The starting design was a 113-residue nanobody set against geranylgeranylglyceryl phosphate synthase from an unclassified Gilvibacter. All structures and binding effects described here were computed, not measured.

Target: MDTQRQTSIIQALVSAAESGKQQLAILVDPDKFDPASANEFLKRIPKQTTHLFVGGSEVPKDATAGTVASLRSAGLPIVLFPGDYDQLTNAADAVLFLSLYSGDNPEYLIGQQRKATSFLRHSTLEVIPTAYLLIDGGNQSAVARVTQTQALSQDNVDTVVEVALAAQYCGARCVYLEAGSGALKPVRPEIISAVRAAINLPLIVGGGIRSEAQMKTAYDAGANLLVMGTVFENHNR

Starting nanobody: QVQLQESGGGLVQPGGSLRLSCAASGTSVDDNFMGWYRQAPGKERELVASIINNGWIKYAESVEGRFTISRDNVKNTLYLQMNSLKPEDTAMYYCRDITEGSWGQGTQVTVSS

Predicted structure:
């Protein structure tokens, strides 16, 4: 009896992390993406791409669904990475249900998340509780500005570890260390290693990763899934 | 070089079953993202099922519960078990190495009453 493995996106990420398989997400911002160009875009992304993340800060109404539909032929999991919770669509496979654990603004820990429940309660999306930790990337982060929080210092490794552990104890299914779109420096390998050693969850790292050498450094330090976006979209700073 | 050879297509009555095989060389069906696509006459090629290197599987809504994608790492072969076949499943079926962007030659599946 050849029963095929039917796994959720988070279960597959956990399995990949346990077996040491490196995962890569390419972030597509619907505001900057032309669905008519989807096939050419898919030819240009790295061959090792395992996920497509779709989300942005200023997304036109209904643009997310069109973007997801245009990417369906990739055969990859499509995961919403929303800048706000009105970017949800059942066309995707899952959503990173982000809670901002860096800083101390309860609106972005649970307040905004509560507002998404009316859609999510009746949706087909896999909902992935994700601890989102903003790390200082050397520039002003749009996330820090919008949420009125400060990014965690890369010099204070113990604080980053404490926040990641607290998120794990609160029930997060994965931890996402975010240096920010357009970050001047990515999350340091010392931080990645310390968090990897402390948590039992898949570890996602994004922001400022632009080269294979930077990817290797992050994976070697213990990141399970890397997120890249700058190479495949134009960013206005 | 990636080479993909599909087999197992044919003519079948509605409600019947077929098992498609895709023998791969120059690639690893376990390490690479693999998929089955189909193209009916006059239609665009569409994803039927995919499996990526972390084990995640996606099925087209129209085939979910009826089709099963699998792989055999020893034989380096991708499979598509197709059960409860319907006339609308009639198409040319293609194996794809999604990671490398390579396609097989296709195998015809015809479901007719």
């Amino acid at each position: 009896m050849d029963t095929q493995r039917q796994t959720s996106i988070i279960q597959a990420l956990v399995s990949a992390a346990e077996s040491g398989k490196q995962q890569l997400a390419i972030l597509v911002d619907p505001d900057k993406f032309d669905p008519a160009s989807a096939n050419e875009f898919l030819k240009r992304i790295p061959k090792q791409t395992t996920h497509l993340f779709v989300g942005g800060s200023e997304v036109p109404k209904d643009a997310t669904a069109g973007t997801v539909a245009s990417l369906r032929s990739a055969g990859l999991p499509i995961v919403l990475f929303p800048g706000d919770y009105d970017q949800l669509t059942n066309a995707a496979d899952a959503v990173l249900f982000l809670s901002l654990y860096s800083g101390d603004n309860p609106e972005y820990l649970i307040g905004q998340q509560r507002k998404a429940t009316s859609f999510l309660r009746h949706s087909t999306l896999e909902v992935i509780p994700t601890a989102y930790l903003l790390i200082d990337g050397g520039n002003q982060s749009a996330v820090a500005r919008v949420t009125q929080t400060q990014a965690l210092s890369q010099d204070n490794v113990d604080t980053v570890v404490e926040v990641a552990l607290a998120a794990q104890y609160c029930g997060a299914r994965c931890v996402y260390l975010e240096a920010g779109s357009g970050a001047l420096k990515p999350v340091r390998p010392e931080i990645i290693s310390a968090v990897r050693a402390a948590i039992n969850l898949p570890l996602i790292v994004g922001g400022g990763i632009r080269s294979e050498a930077q990817m290797k450094t992050a994976y070697d330090a213990g990141a399970n899934l890397l997120v890249m976006g700058t190479v495949f979209e134009n960013h206005n700073r | 070089q990636v080479q993909l050879q599909e087999s197992g297509g044919g003519l079948v009555q509605p409600g019947g079953s077929l098992r498609l095989s895709c023998a791969a060389s120059g690639t690893s069906v376990d390490d690479n993202f693999m998929g089955w696509y189909r193209q009916a006459p006059g239609k665009e090629r569409e994803l039927v099922a995919s499996i990526i290197n972390n084990g995640w599987i996606k099925y087209a809504e129209s085939v979910e519960g009826r089709f099963t994608i699998s792989r055999d790492n020893v034989k380096n072969t991708l499979y598509l078990q197709m059960n409860s076949l319907k006339p609308e499943d009639t198409a040319m079926y293609y194996c794809r190495d999604i990671t490398e962007g390579s396609w097989g030659q296709g195998t015809q599946v015809t479901v007719s009453s």

Residues are numbered sequentially along each chain, not by an antibody scheme. The nanobody's CDR2 supplied much of the interface: Ile52 and Trp56 lay against the target's Pro77, and Lys58 formed a salt bridge with the target's Asp93. Phe33 in CDR1 rested on the target's Gln48–Thr50 loop, while CDR3 reached its Lys47. Each variant was built on the best design so far, the incumbent.

## Variant 1: R96Y

Arg96, in the binder's CDR3, only grazed the target's Ser73. Its replacement, R96Y, tended to worsen predicted binding, and the variant could not be placed reliably on the target. So light a contact hardly explains the loss; the arginine may have supported the shape of CDR3.

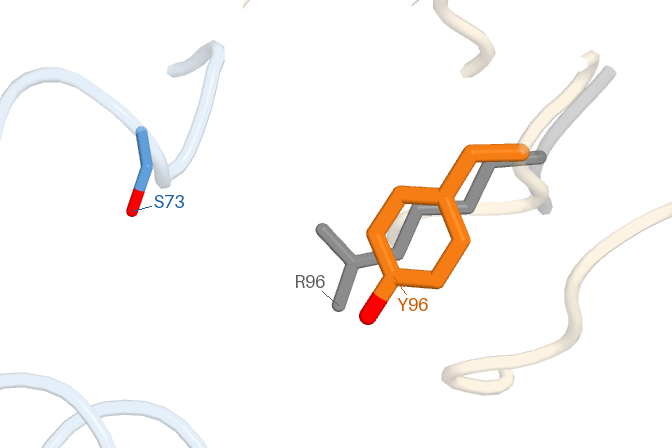
R96Y beside the target's Ser73, with the old side chain gray, the new one orange and target residues blue. These views use one predicted model apiece and draw its polar contacts as dashes; the discussion ignores those that don't recur across predictions.

## Variant 2: G55I and T99S

The binder's Gly55, in CDR2, brushed the target's Arg5, and Thr99, in CDR3, leaned on the target's Lys47. Once G55I and T99S were introduced, the nanobody became a much weaker binder in the model, with no dependable pose. Isoleucine may have crowded CDR2, or serine may have offered lysine too little surface.

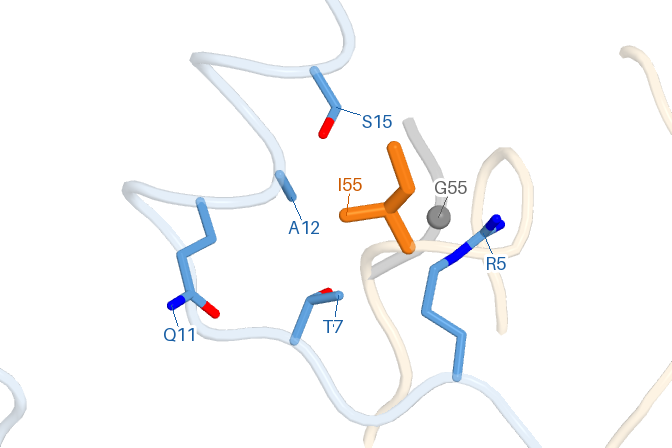
G55I overlaid on the earlier pose, near the target's Arg5, Thr7 and Ala12.

## Variant 3: Y59L

Tyr59, in the binder's CDR2, had no lasting contact with the target. With Y59L in place, predicted binding stayed about level. The leucine skimmed the target's Gln4 and Gln6, and the binder's Ile57 settled against Gln4. These peripheral contacts apparently added little, and the substitution was not kept.

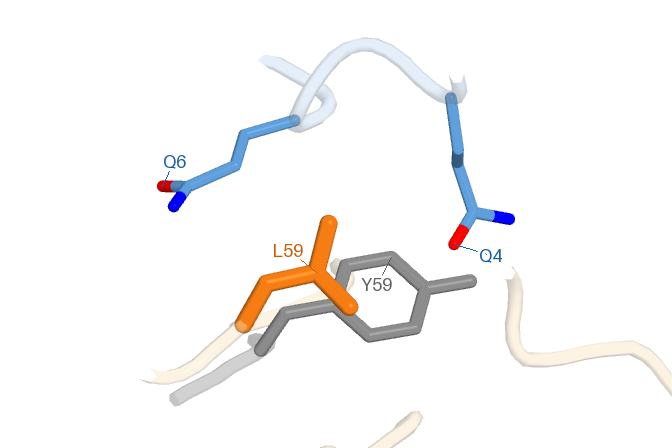
Y59L with the target's Gln4 and Gln6.

## Variant 4: F33I and I52Y

The binder's Phe33 covered the target's Gln48, Thr49, Thr50 and Leu76, while Ile52 met Thr50 and Pro77. Carrying F33I and I52Y, the nanobody was predicted to bind far more loosely, and its placement became uncertain. Tyrosine may have been too large for the space at 52, though the change at 33 could also have been responsible.

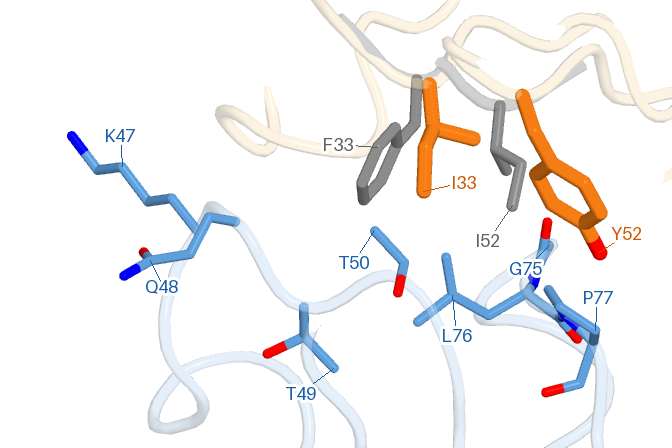
F33I and I52Y overlaid on the earlier pose, by the target's Thr50, Leu76 and Pro77.

## Variant 5: N53P and T99N

The backbone of the binder's Asn53, in CDR2, hydrogen-bonded to the target's Lys21, and Thr99 still rested on Lys47. The N53P and T99N variant's predicted affinity rose far above the incumbent's, and it took over.

Pro53 held no steady contact, but Asn99 hydrogen-bonded to the backbone of the target's Lys47. The pose shifted: the binder's Lys58 gained a hydrogen bond to the Leu76 backbone and Ile98 met Gly75, while Phe33 left Thr49 and Asn54 lost its bond to Gln23. An amide plausibly suited the loop's exposed backbone, though neither substitution was tested alone.

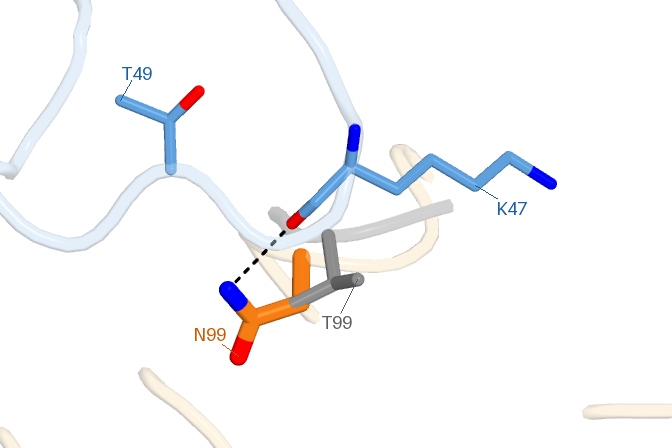
T99N with the target's Lys47 and Thr49.

## Variant 6: G55L and I57N

In the new incumbent's CDR2, Gly55 lightly touched the target's Gln6 and Thr7, and Ile57 grazed Gln6. Together, G55L and I57N tended to worsen computed binding sharply, leaving no credible pose. The original contacts were slight, so crowding or a distorted CDR2 seemed likelier than a lost interaction.

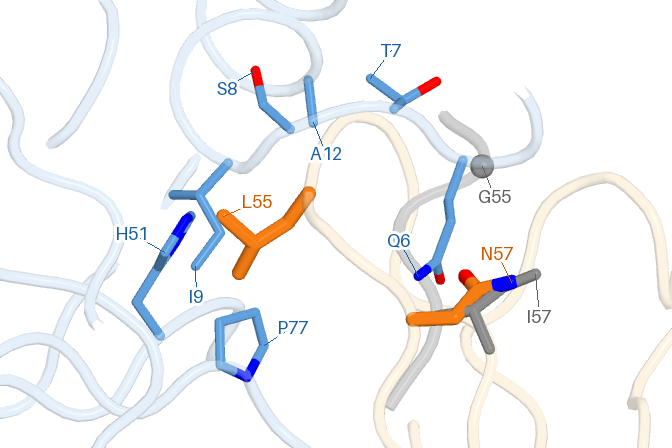
G55L and I57N overlaid on the earlier pose, near the target's Gln6, Thr7 and Ile9.

## Variant 7: G55A and N99D

The binder's Gly55 sat by the target's Gln6 and Thr7, and Asn99 bonded to the Lys47 backbone. Once G55A and N99D were introduced, the nanobody was expected to be a much weaker binder, and no clear pose emerged. Aspartate cannot donate a side-chain hydrogen bond as asparagine can, and even alanine may have strained a turn that relied on glycine's flexibility.

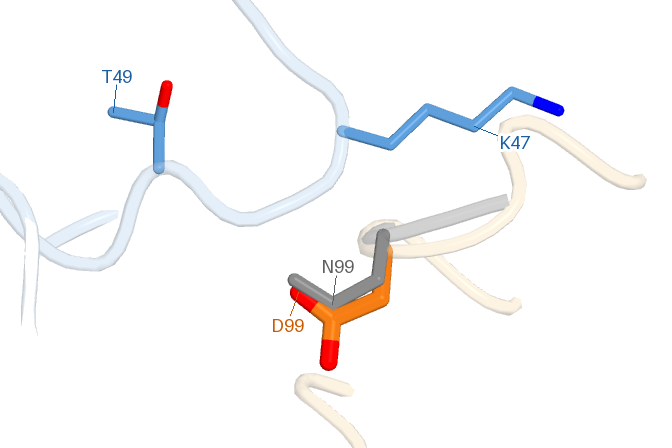
N99D overlaid on the earlier pose, with the target's Lys47 and Thr49.

## Variant 8: N54M and G55T

The binder's Asn54 lay against Ala12 and Ser15 in a target helix, its backbone bonded to Thr7; Gly55 skirted Gln6 and Thr7. With N54M and G55T in place, predicted binding fell steeply and the pose was unresolved. Asparagine followed by glycine often forms a tight turn, which these replacements may have disrupted.

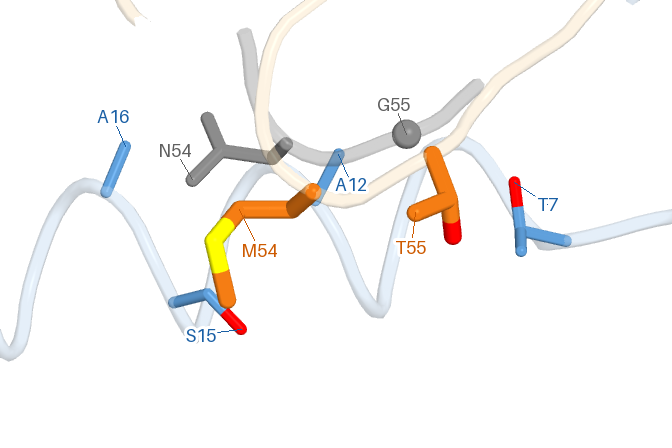
N54M and G55T near the target's Thr7, Ala12 and Ser15.

## Variant 9: I52R and W56P

The binder's Ile52 rested on the target's Pro77, and Trp56 spread across Ser8, Ile9, Leu76, Pro77 and Asp93. With I52R and W56P, the modelled nanobody held the target far more loosely and found no trustworthy position. The pair put a charge on a greasy patch and removed the ring covering it, and either could have been costly.

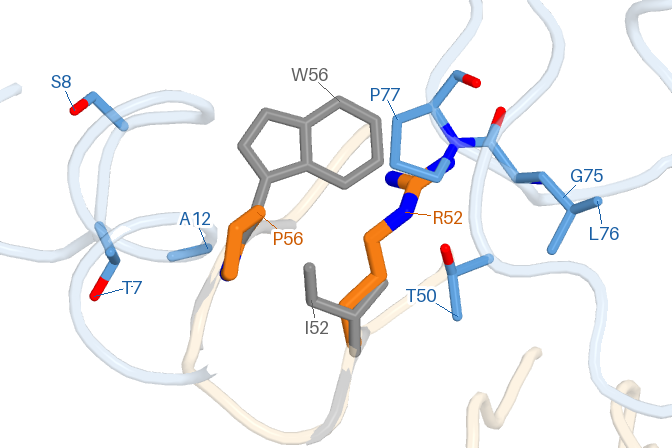
I52R and W56P overlaid on the earlier pose, by the target's Ser8, Leu76 and Pro77.

## Variant 10: E100Y

Glu100, in the binder's CDR3, formed a salt bridge with the target's Lys47. The E100Y variant's predicted affinity sank below the incumbent's. Tyrosine only brushed the lysine, and the binder's Lys58 lost its bond to the Leu76 backbone. This lone substitution suggested that the charge pairing mattered.

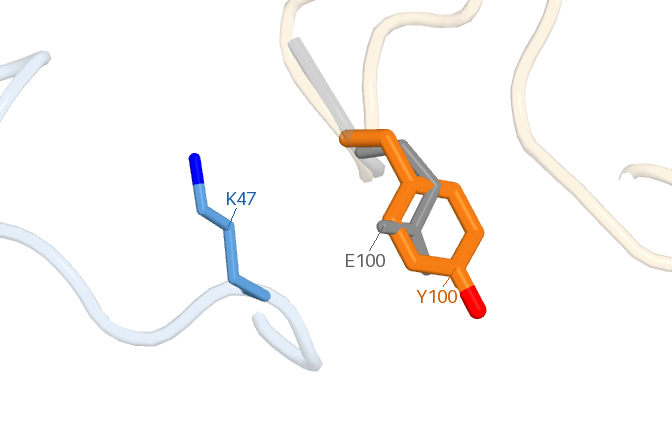
E100Y with the target's Lys47.

## Variant 11: I52F and G55E

The binder's Ile52 still met the target's Pro77, with Gly55 close to Gln6 and Thr7. The pairing of I52F and G55E tended to worsen predicted binding greatly, with no settled pose. Every variant that enlarged residue 52 or replaced Gly55 had fared badly, hinting at tight geometry, although each carried a second substitution.

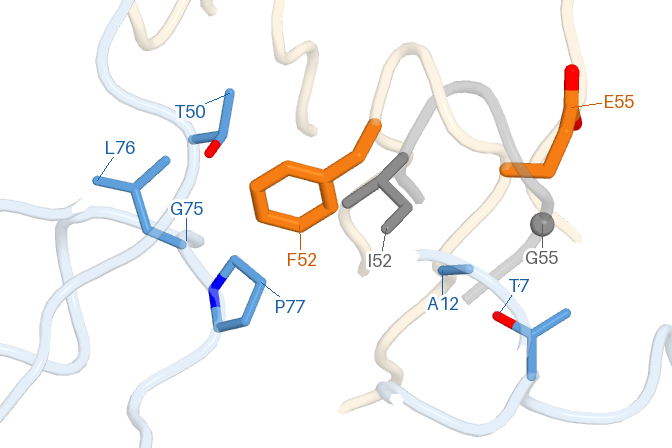
I52F and G55E near the target's Thr7, Thr50 and Pro77.

## Variant 12: G101Q

Gly101, in the binder's CDR3, made no consistent target contact. Once G101Q was introduced, the nanobody became a tighter binder in the model, and the new incumbent. Glutamine hydrogen-bonded to the backbone of Leu42 in a target helix. The binder's Ile98 also gained contact with Leu76, and Asn99 bonded to the Thr49 backbone. The long polar side chain probably gave CDR3 an extra anchor.

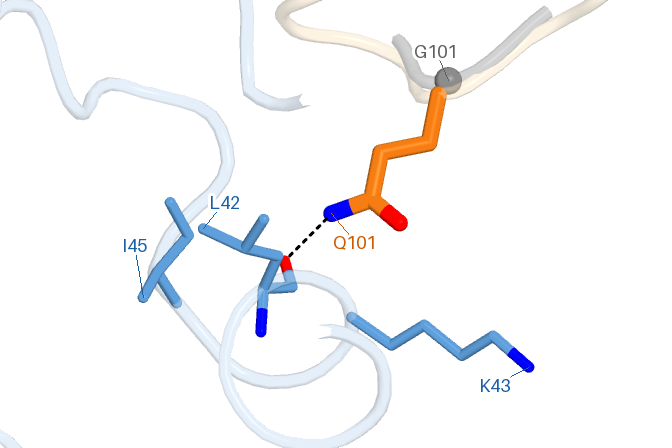
G101Q with the target's Leu42, Lys43 and Ile45.

## Variant 13: F33N and P53N

The binder's Phe33 now lay on the target's Thr50, Leu76 and Pro77, while Pro53 just reached Lys21. With F33N and P53N in place, predicted binding rose, and both were carried forward.

Asn33 hydrogen-bonded to the Thr49 backbone while still touching Leu76. The restored Asn53 bonded to Gln23 and, through its backbone, to Lys21. The binder's Asp30 gained a salt bridge and a backbone hydrogen bond with Lys21, and Asn54 traded a bond to the Ala12 backbone for one to Gln23. Tyr37 lost its packing against Ser73, and Trp56 against Ser8. The richer polar network likely outweighed those losses, though the credit could not be divided.

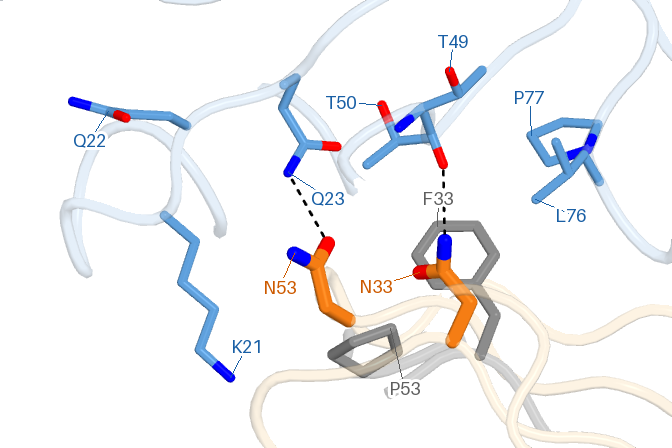
F33N and P53N with the target's Lys21, Gln23, Thr49 and Leu76.

## Variant 14: D30S

Asp30, in the binder's CDR1, held the target's Lys21 by a salt bridge and a backbone hydrogen bond. With D30S, the nanobody was predicted to bind much like the incumbent, which stayed. Serine kept only the backbone bond, suggesting that this salt bridge contributed little.

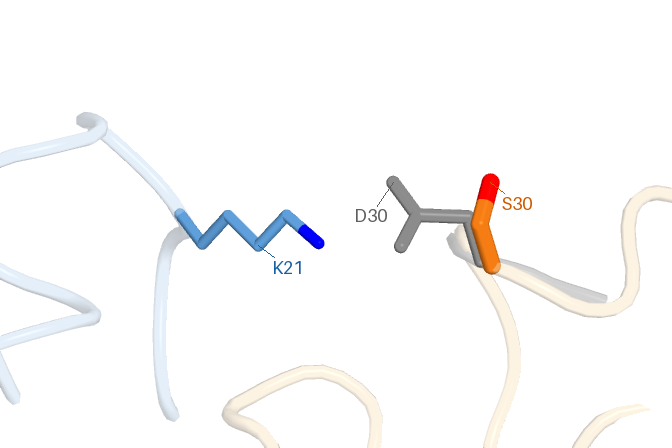
D30S with the target's Lys21.

## What the target favored

The best design was variant 13, which differed from the start by F33N, T99N and G101Q. Its predicted binding was far stronger, and its interface was modelled with confidence.

Final nanobody: QVQLQESGGGLVQPGGSLRLSCAASGTSVDDNNMGWYRQAPGKERELVASIINNGWIKYAESVEGRFTISRDNVKNTLYLQMNSLKPEDTAMYYCRDINEQSWGQGTQVTVSS

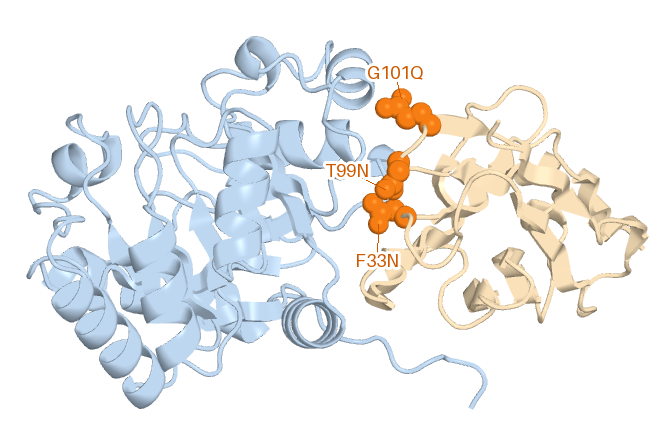
The final complex, with the target pale blue, the binder pale orange and side chains that differ from the start as orange spheres.

The predictions favored a hydrophobic center ringed by hydrogen bonds. The binder's Ile52, Trp56, Leu47 and Ile98 covered the target's Gly75–Pro77 loop, with Lys58 pairing with Asp93 alongside. Around them, amide side chains suited the target: Asn33, Asn99 and Gln101 reached the backbone at Thr49, Lys47 and Leu42–Lys43, while Asn53 and Asn54 engaged Gln23. Of these, only Gln101 was shown to help on its own.

The models also favored keeping Arg96 and an acid at 100 opposite the target's Lys47, while positions 30 and 59 tolerated the changes tried. On the evidence of paired substitutions, they argued against larger residues at 52, removing Trp56 or replacing Gly55.